# Tuning an antibody Fv against a DUF1580 protein

The starting design was an antibody Fv that sat with both its VH and VL chains against a DUF1580 domain-containing protein from Pirellulaceae. All structures and outcomes here were predicted by a model, and none was tested at the bench.

Target: MKSTDLLTEDILTMSQAAKELPNRPNVSTLWRWANRGLKGKKLETLRIGGRNTVTSRQALTRFLDAINE

Starting design: VH: EVQLLESGGGLVQPGGSLRLSCAASGFTFSDYVMSWVRQAPGKGLEWVSAIDDDGSRTYYADSVKGRFTISRDNSKNTLYLQMNSLRAEDTAVYYCARLDVTKGNPFDLWGRGTLVTVSS VL: QSVLTQPPSVSAAPGQKVTISCSGSSSNIGYLSVSWYQQLPGTAPKLLIYDNSKRLSGIPDRFSGSKSGTSATLGITGLQTGDEADYYCGTGDSSLKGRVFGGGTKLTVL

Numbering runs sequentially along each chain, not by an antibody scheme. Binder residues are marked VH or VL, and all others belong to the target.

Target Leu6 and Leu7 formed a hydrophobic patch, met by VH Val33, VH Trp47, VH Ala50, VH Tyr59 and VL Arg99. The VH loops also reached Ile11 and the strand from Leu46 to Gly49. VL covered more polar ground, including Glu9, Asp10, Arg57 and Gln58.

## 1. VH Asp52 and VL Leu32

The first variant put serine in place of VH Asp52, which grazed Leu6, and phenylalanine in place of VL Leu32, which rested against Thr8 and Glu9. It was predicted to bind worse than the start, which remained the current lead. No reliable pose emerged, so neither replacement could be singled out.

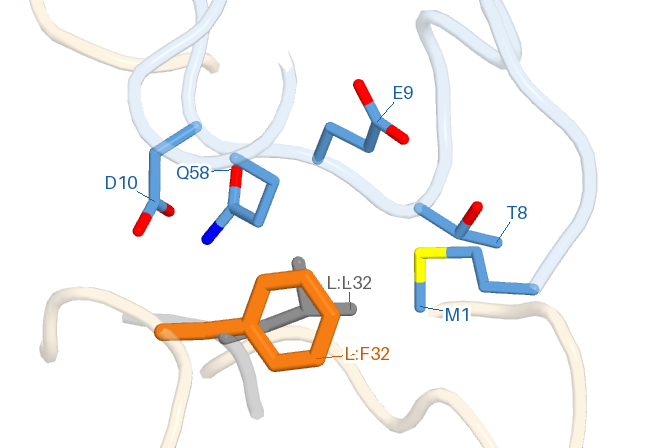
Phenylalanine (orange) in place of VL Leu32 (gray), with target residues including Thr8, Glu9, Asp10 and Gln58 in blue. Each close-up shows one of several predicted models, with close polar atoms joined by dashes; the text counts only contacts that most of the models share.

## 2. VL Tyr31

Asparagine went in place of VL Tyr31, a CDR-L1 residue that lay against Gln58 and hydrogen-bonded to it through its own backbone. Predicted binding was worse, and the model could not place the binder with confidence. The small amide may have been a poor substitute for the ring's broad surface.

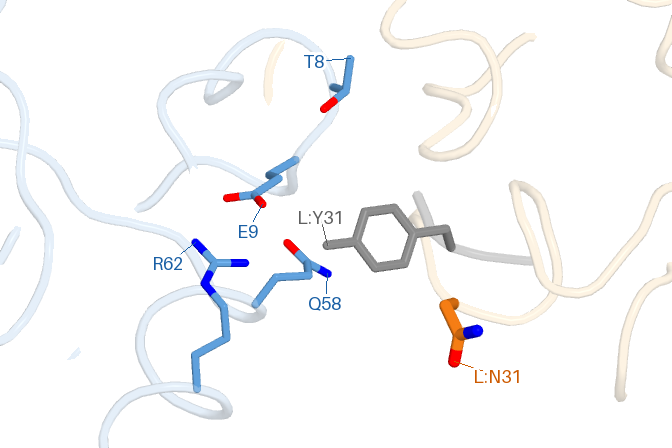
Asparagine in place of VL Tyr31, with target Thr8, Glu9, Gln58 and Arg62.

## 3. VL Leu56

This variant had proline in place of VL Leu56, a CDR-L2 residue with no consistent target contact. It was predicted to bind about as well as the current lead and was not kept. Proline did not engage the target either, which probably explains the indifference.

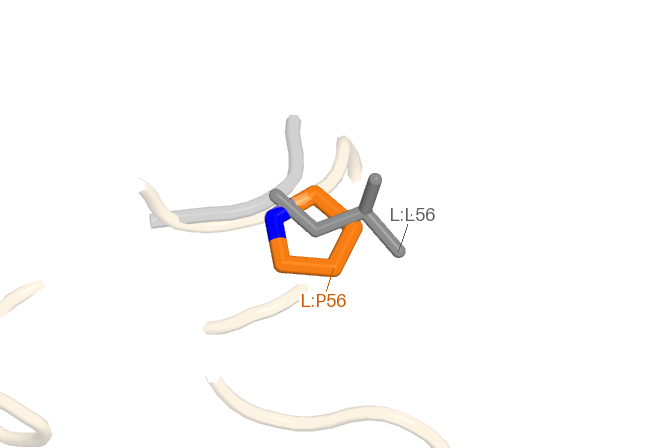
Proline in place of VL Leu56, with no target residue near enough to draw.

## 4. VH Arg57 and VL Arg99

Glutamine went in place of both VH Arg57 and VL Arg99. The former leaned on Leu46 and hydrogen-bonded to the Arg47 backbone, while the latter lay against Leu7 and bonded to its backbone. The variant was predicted to bind far worse, and it had no dependable pose. Glutamine may be too short to combine packing and backbone bonding as arginine did, though the two losses could not be separated.

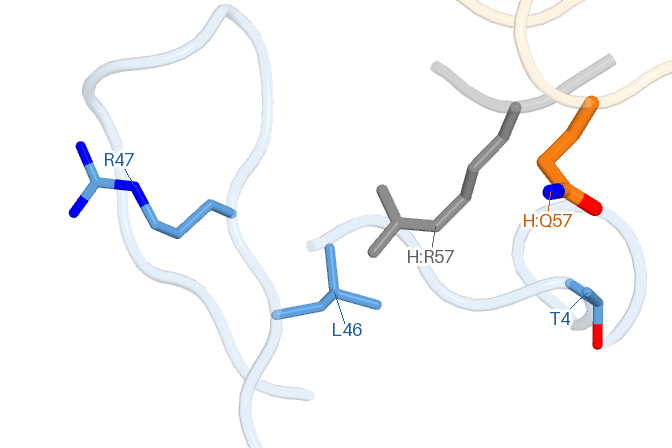
Glutamine in place of VH Arg57, with target Thr4, Leu46 and Arg47.

## 5. VH Asp53

In CDR-H2, asparagine went in place of VH Asp53, which touched Ile48 and Gly49 and hydrogen-bonded to the Gly49 backbone. Predicted to bind better, this variant became the current lead.

Asparagine kept only the packing against Gly49. However, VH Asp54 now met Gly49 too, and VL Tyr31 gained hydrogen bonds to Glu9 and Arg62. Removing one charge from three consecutive aspartates may have helped the loop settle beside a largely nonpolar stretch of strand.

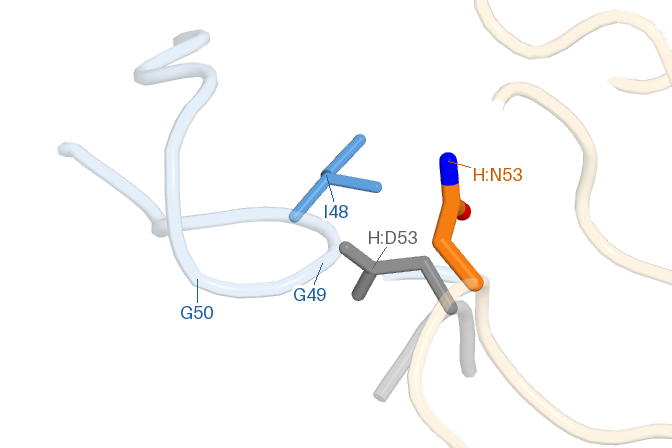
Asparagine in place of VH Asp53, with target Ile48, Gly49 and Gly50.

## 6. VL Leu32 and VL Gly98

Alanine went in place of both VL Leu32, which rested on Thr8 and Glu9, and VL Gly98, which brushed Leu7 and Thr8. The pair was predicted to bind better, and both replacements were carried forward.

Each alanine only skimmed the target. Elsewhere, VH Tyr59 gained packing and hydrogen bonds with Ser3, and VL Asp51 no longer sat near the like charge of Glu20. VH Ala50 lost its contact with Leu7, and VL Tyr31 its bond to Arg62. A subtle reseating of the Fv could explain the gain, which cannot be assigned to either alanine alone.

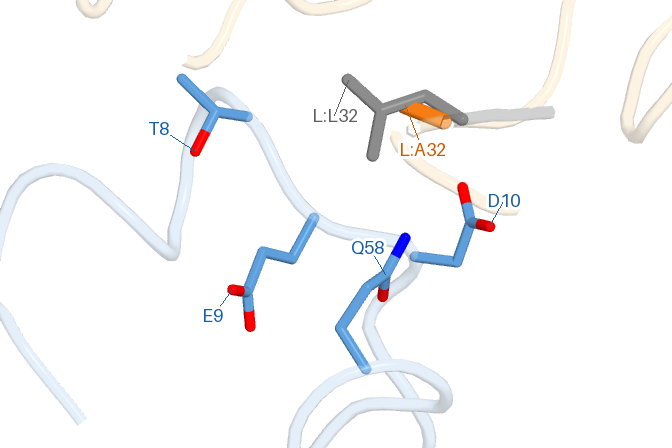
Alanine in place of VL Leu32, with target Thr8, Glu9, Asp10 and Gln58.

## 7. VL Asp51 and VL Gly92

Next came glutamate in place of VL Asp51, the salt-bridge partner of target Arg57, and alanine in place of VL Gly92, which grazed Leu7 and Thr8. Binding was predicted to be far worse.

The salt bridge survived and the alanine pressed on Thr8, but VH Tyr59 lost its hold on Ser3. Extra bulk at either position may have nudged the target out of place.

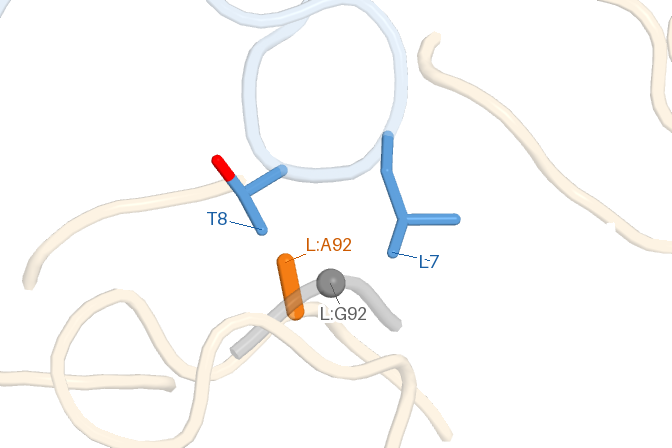
Alanine in place of VL Gly92, with target Leu7 and Thr8.

## 8. VH Asn53 and VH Tyr59

Tyrosine went in place of VH Asn53, by now only brushing Gly49 and Asn52, and leucine in place of VH Tyr59, which hydrogen-bonded to Ser3 and covered Ser3, Thr4, Leu6 and Leu7. This variant was predicted to bind worse.

The new tyrosine lay along Leu46, Arg47 and Ile48, but the leucine reached only Thr4 and Leu7. The pose shifted, parting VH Trp47 from Leu7 and breaking the bond from VH Arg57 to Arg47. Losing the VH Tyr59 ring was a plausible cause, although the other replacement may have contributed.

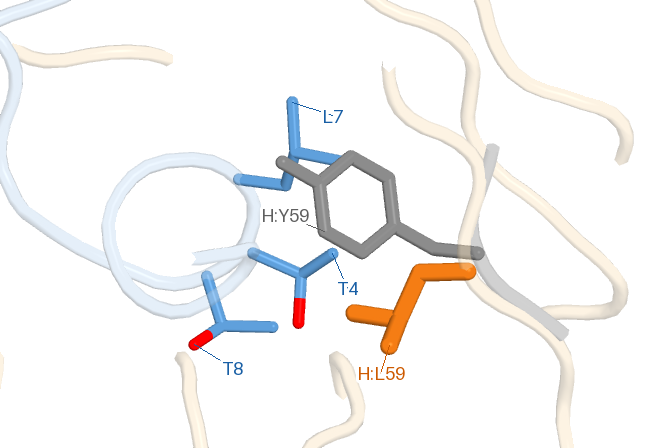
Leucine in place of VH Tyr59, with the old binder laid onto the new pose beside target Thr4, Leu7 and Thr8.

## 9. VH Tyr59

Here the sole replacement was alanine in place of VH Tyr59, the CDR-H2 ring spanning the helix from Ser3 to Leu7. The prediction was for far worse binding.

Alanine touched only Leu7, and the binder shifted, again losing those VH Trp47 and VH Arg57 contacts. This suggested that the tyrosine helped set the orientation of the whole Fv.

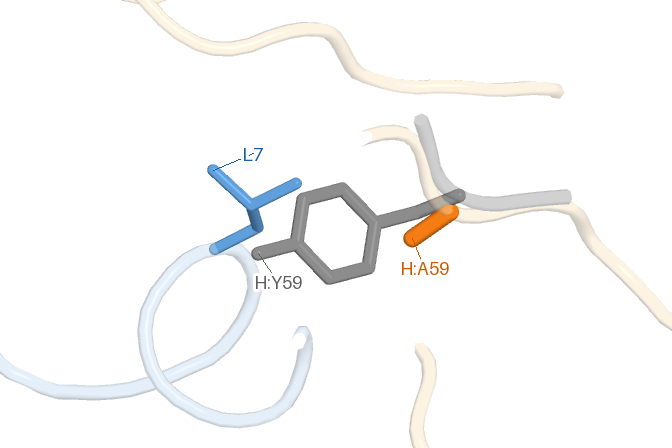
Alanine in place of VH Tyr59, with the old binder laid onto the new pose beside target Leu7.

## 10. VH Tyr59

Isoleucine then went in place of VH Tyr59, against the same helix. It was predicted to bind worse than the current lead.

Like leucine, it reached Thr4 and Leu7 in a shifted pose. Aliphatic bulk seemed to recover part of what alanine lost, but supplied neither the ring's breadth nor a hydroxyl for Ser3.

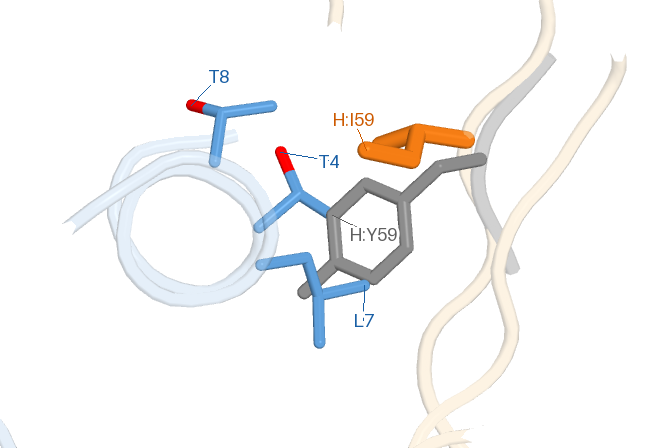
Isoleucine in place of VH Tyr59, with the old binder laid onto the new pose beside target Thr4, Leu7 and Thr8.

## 11. VL Tyr31 and VL Gly92

Glycine went in place of VL Tyr31, which touched and hydrogen-bonded to both Glu9 and Gln58, and arginine in place of VL Gly92, which skimmed Leu7 and Thr8. The result was predicted to bind far worse, with no trustworthy pose. The missing ring, crowding by the arginine, or both could have been responsible.

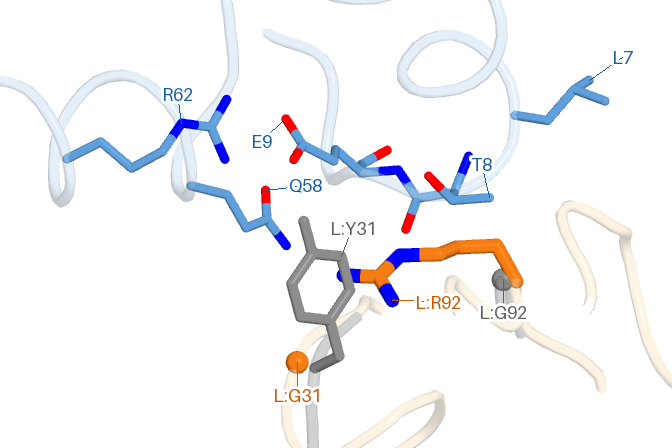
Glycine in place of VL Tyr31 and arginine in place of VL Gly92, laid onto the earlier pose with target Leu7, Thr8, Glu9, Gln58 and Arg62.

## 12. VL Tyr31

This variant put methionine in place of VL Tyr31, the partner of Glu9 and Gln58. Its predicted binding was far worse.

Methionine preserved the Gln58 contacts but not those with Glu9. Although VH Asn105 gained a bond to the Glu9 backbone, VH Tyr59 let go of Ser3. Hydrophobic bulk alone apparently could not stand in for a ring tipped with a hydroxyl.

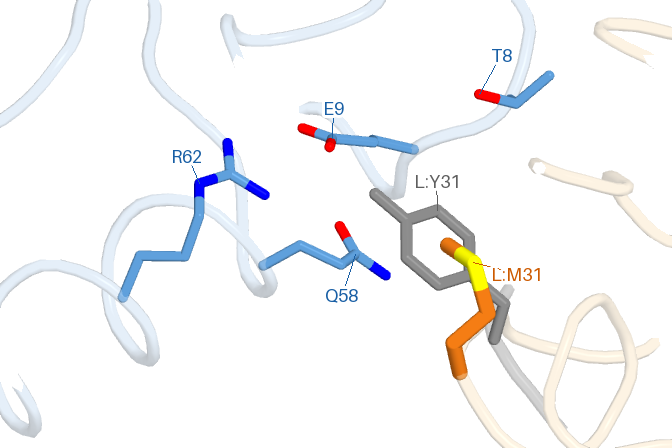
Methionine in place of VL Tyr31, with target Thr8, Glu9, Gln58 and Arg62.

## 13. VH Leu99

In CDR-H3, phenylalanine went in place of VH Leu99, which made no lasting target contact. The variant was predicted to bind better and took over as the current lead.

The ring only grazed Leu6, so the contacts did not really explain the gain. It may have supported the loop from within.

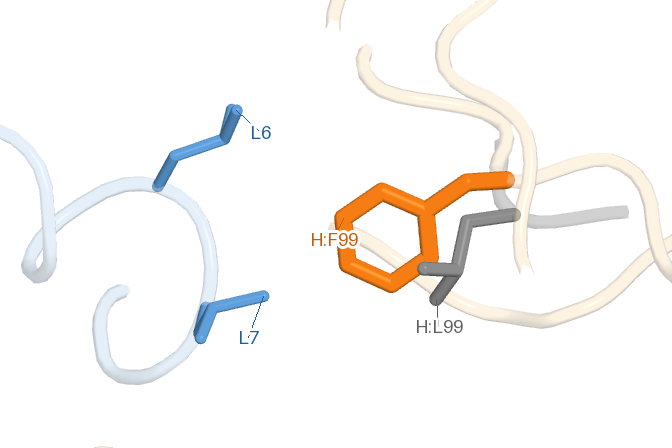
Phenylalanine in place of VH Leu99, with target Leu6 and Leu7.

## 14. VH Val101

Further along CDR-H3, lysine went in place of VH Val101, which nestled against Ile11 and Ile48. Far worse binding was predicted.

Lysine hydrogen-bonded to Asn52 but gave up both isoleucines. A long, charged side chain was probably ill suited to this hydrophobic spot.

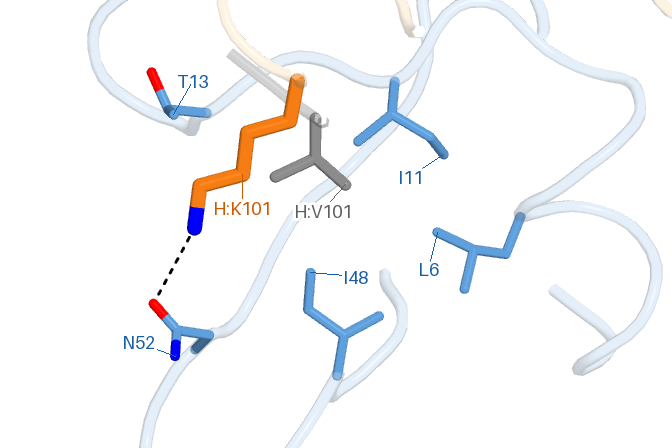
Lysine in place of VH Val101, with target Leu6, Ile11, Thr13, Ile48 and Asn52.

## 15. VL Leu56

Proline in place of VL Leu56, still without a stable target contact, was tried again on the current lead. Predicted binding was essentially unchanged, and the replacement was not kept. Proline again found no partner, as expected for a position outside the interface.

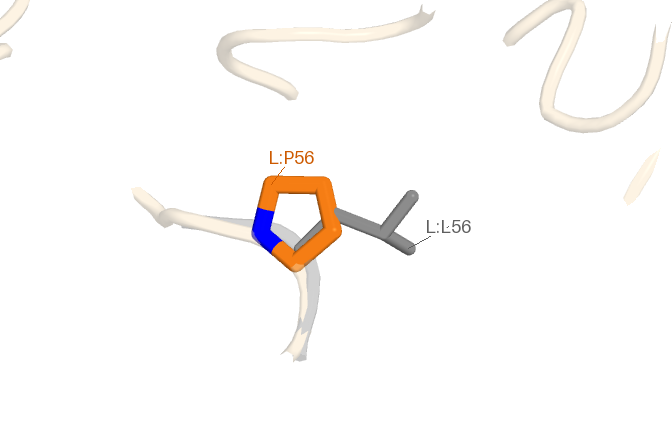
Proline in place of VL Leu56, with no target residue close enough to show.

## The final design

The best design was variant 13, predicted to bind far better than the start and with a confidently modelled interface. It carried asparagine in place of VH Asp53, phenylalanine in place of VH Leu99, and alanine in place of both VL Leu32 and VL Gly98.

Final design: VH: EVQLLESGGGLVQPGGSLRLSCAASGFTFSDYVMSWVRQAPGKGLEWVSAIDNDGSRTYYADSVKGRFTISRDNSKNTLYLQMNSLRAEDTAVYYCARFDVTKGNPFDLWGRGTLVTVSS VL: QSVLTQPPSVSAAPGQKVTISCSGSSSNIGYASVSWYQQLPGTAPKLLIYDNSKRLSGIPDRFSGSKSGTSATLGITGLQTGDEADYYCGTGDSSLKARVFGGGTKLTVL

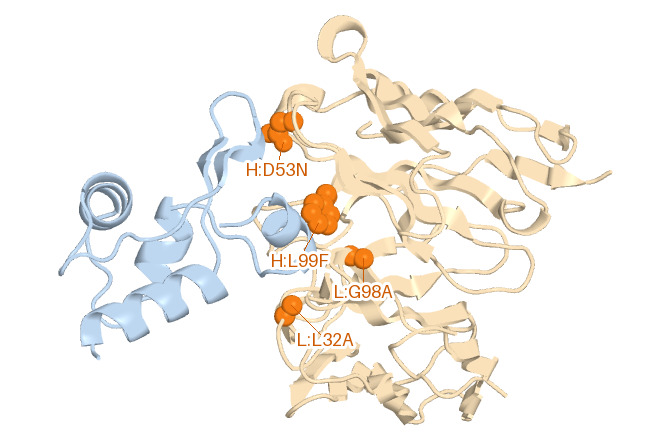
The final complex, with the target pale blue, the binder pale orange and the side chains that differ from the start as orange spheres.

## What this target wants

The predictions favored two tyrosines, each offering a ring and a hydroxyl: VH Tyr59 across the helix from Ser3 to Leu7, and VL Tyr31 against Glu9 and Gln58. They also favored the compact, hydrophobic VH Val101 against Ile11 and Ile48.

VH Arg57 and VL Arg99, tested only together, supplied long side chains that reached the target's backbone. VH Trp47 on Leu7, VL Ser33 bonding to Asp10 and VL Asp51 pairing with target Arg57 also supported the modelled interface, though none was varied alone.

Predicted gains came from around these anchors: a neutral amide at VH 53, an aromatic ring at VH 99, and alanines at VL 32 and VL 98 as a pair. The predictions argued against replacing either tyrosine, putting lysine at VH 101 or shortening both arginines. More tentatively, since it was never changed alone, they also discouraged enlarging VL Gly92.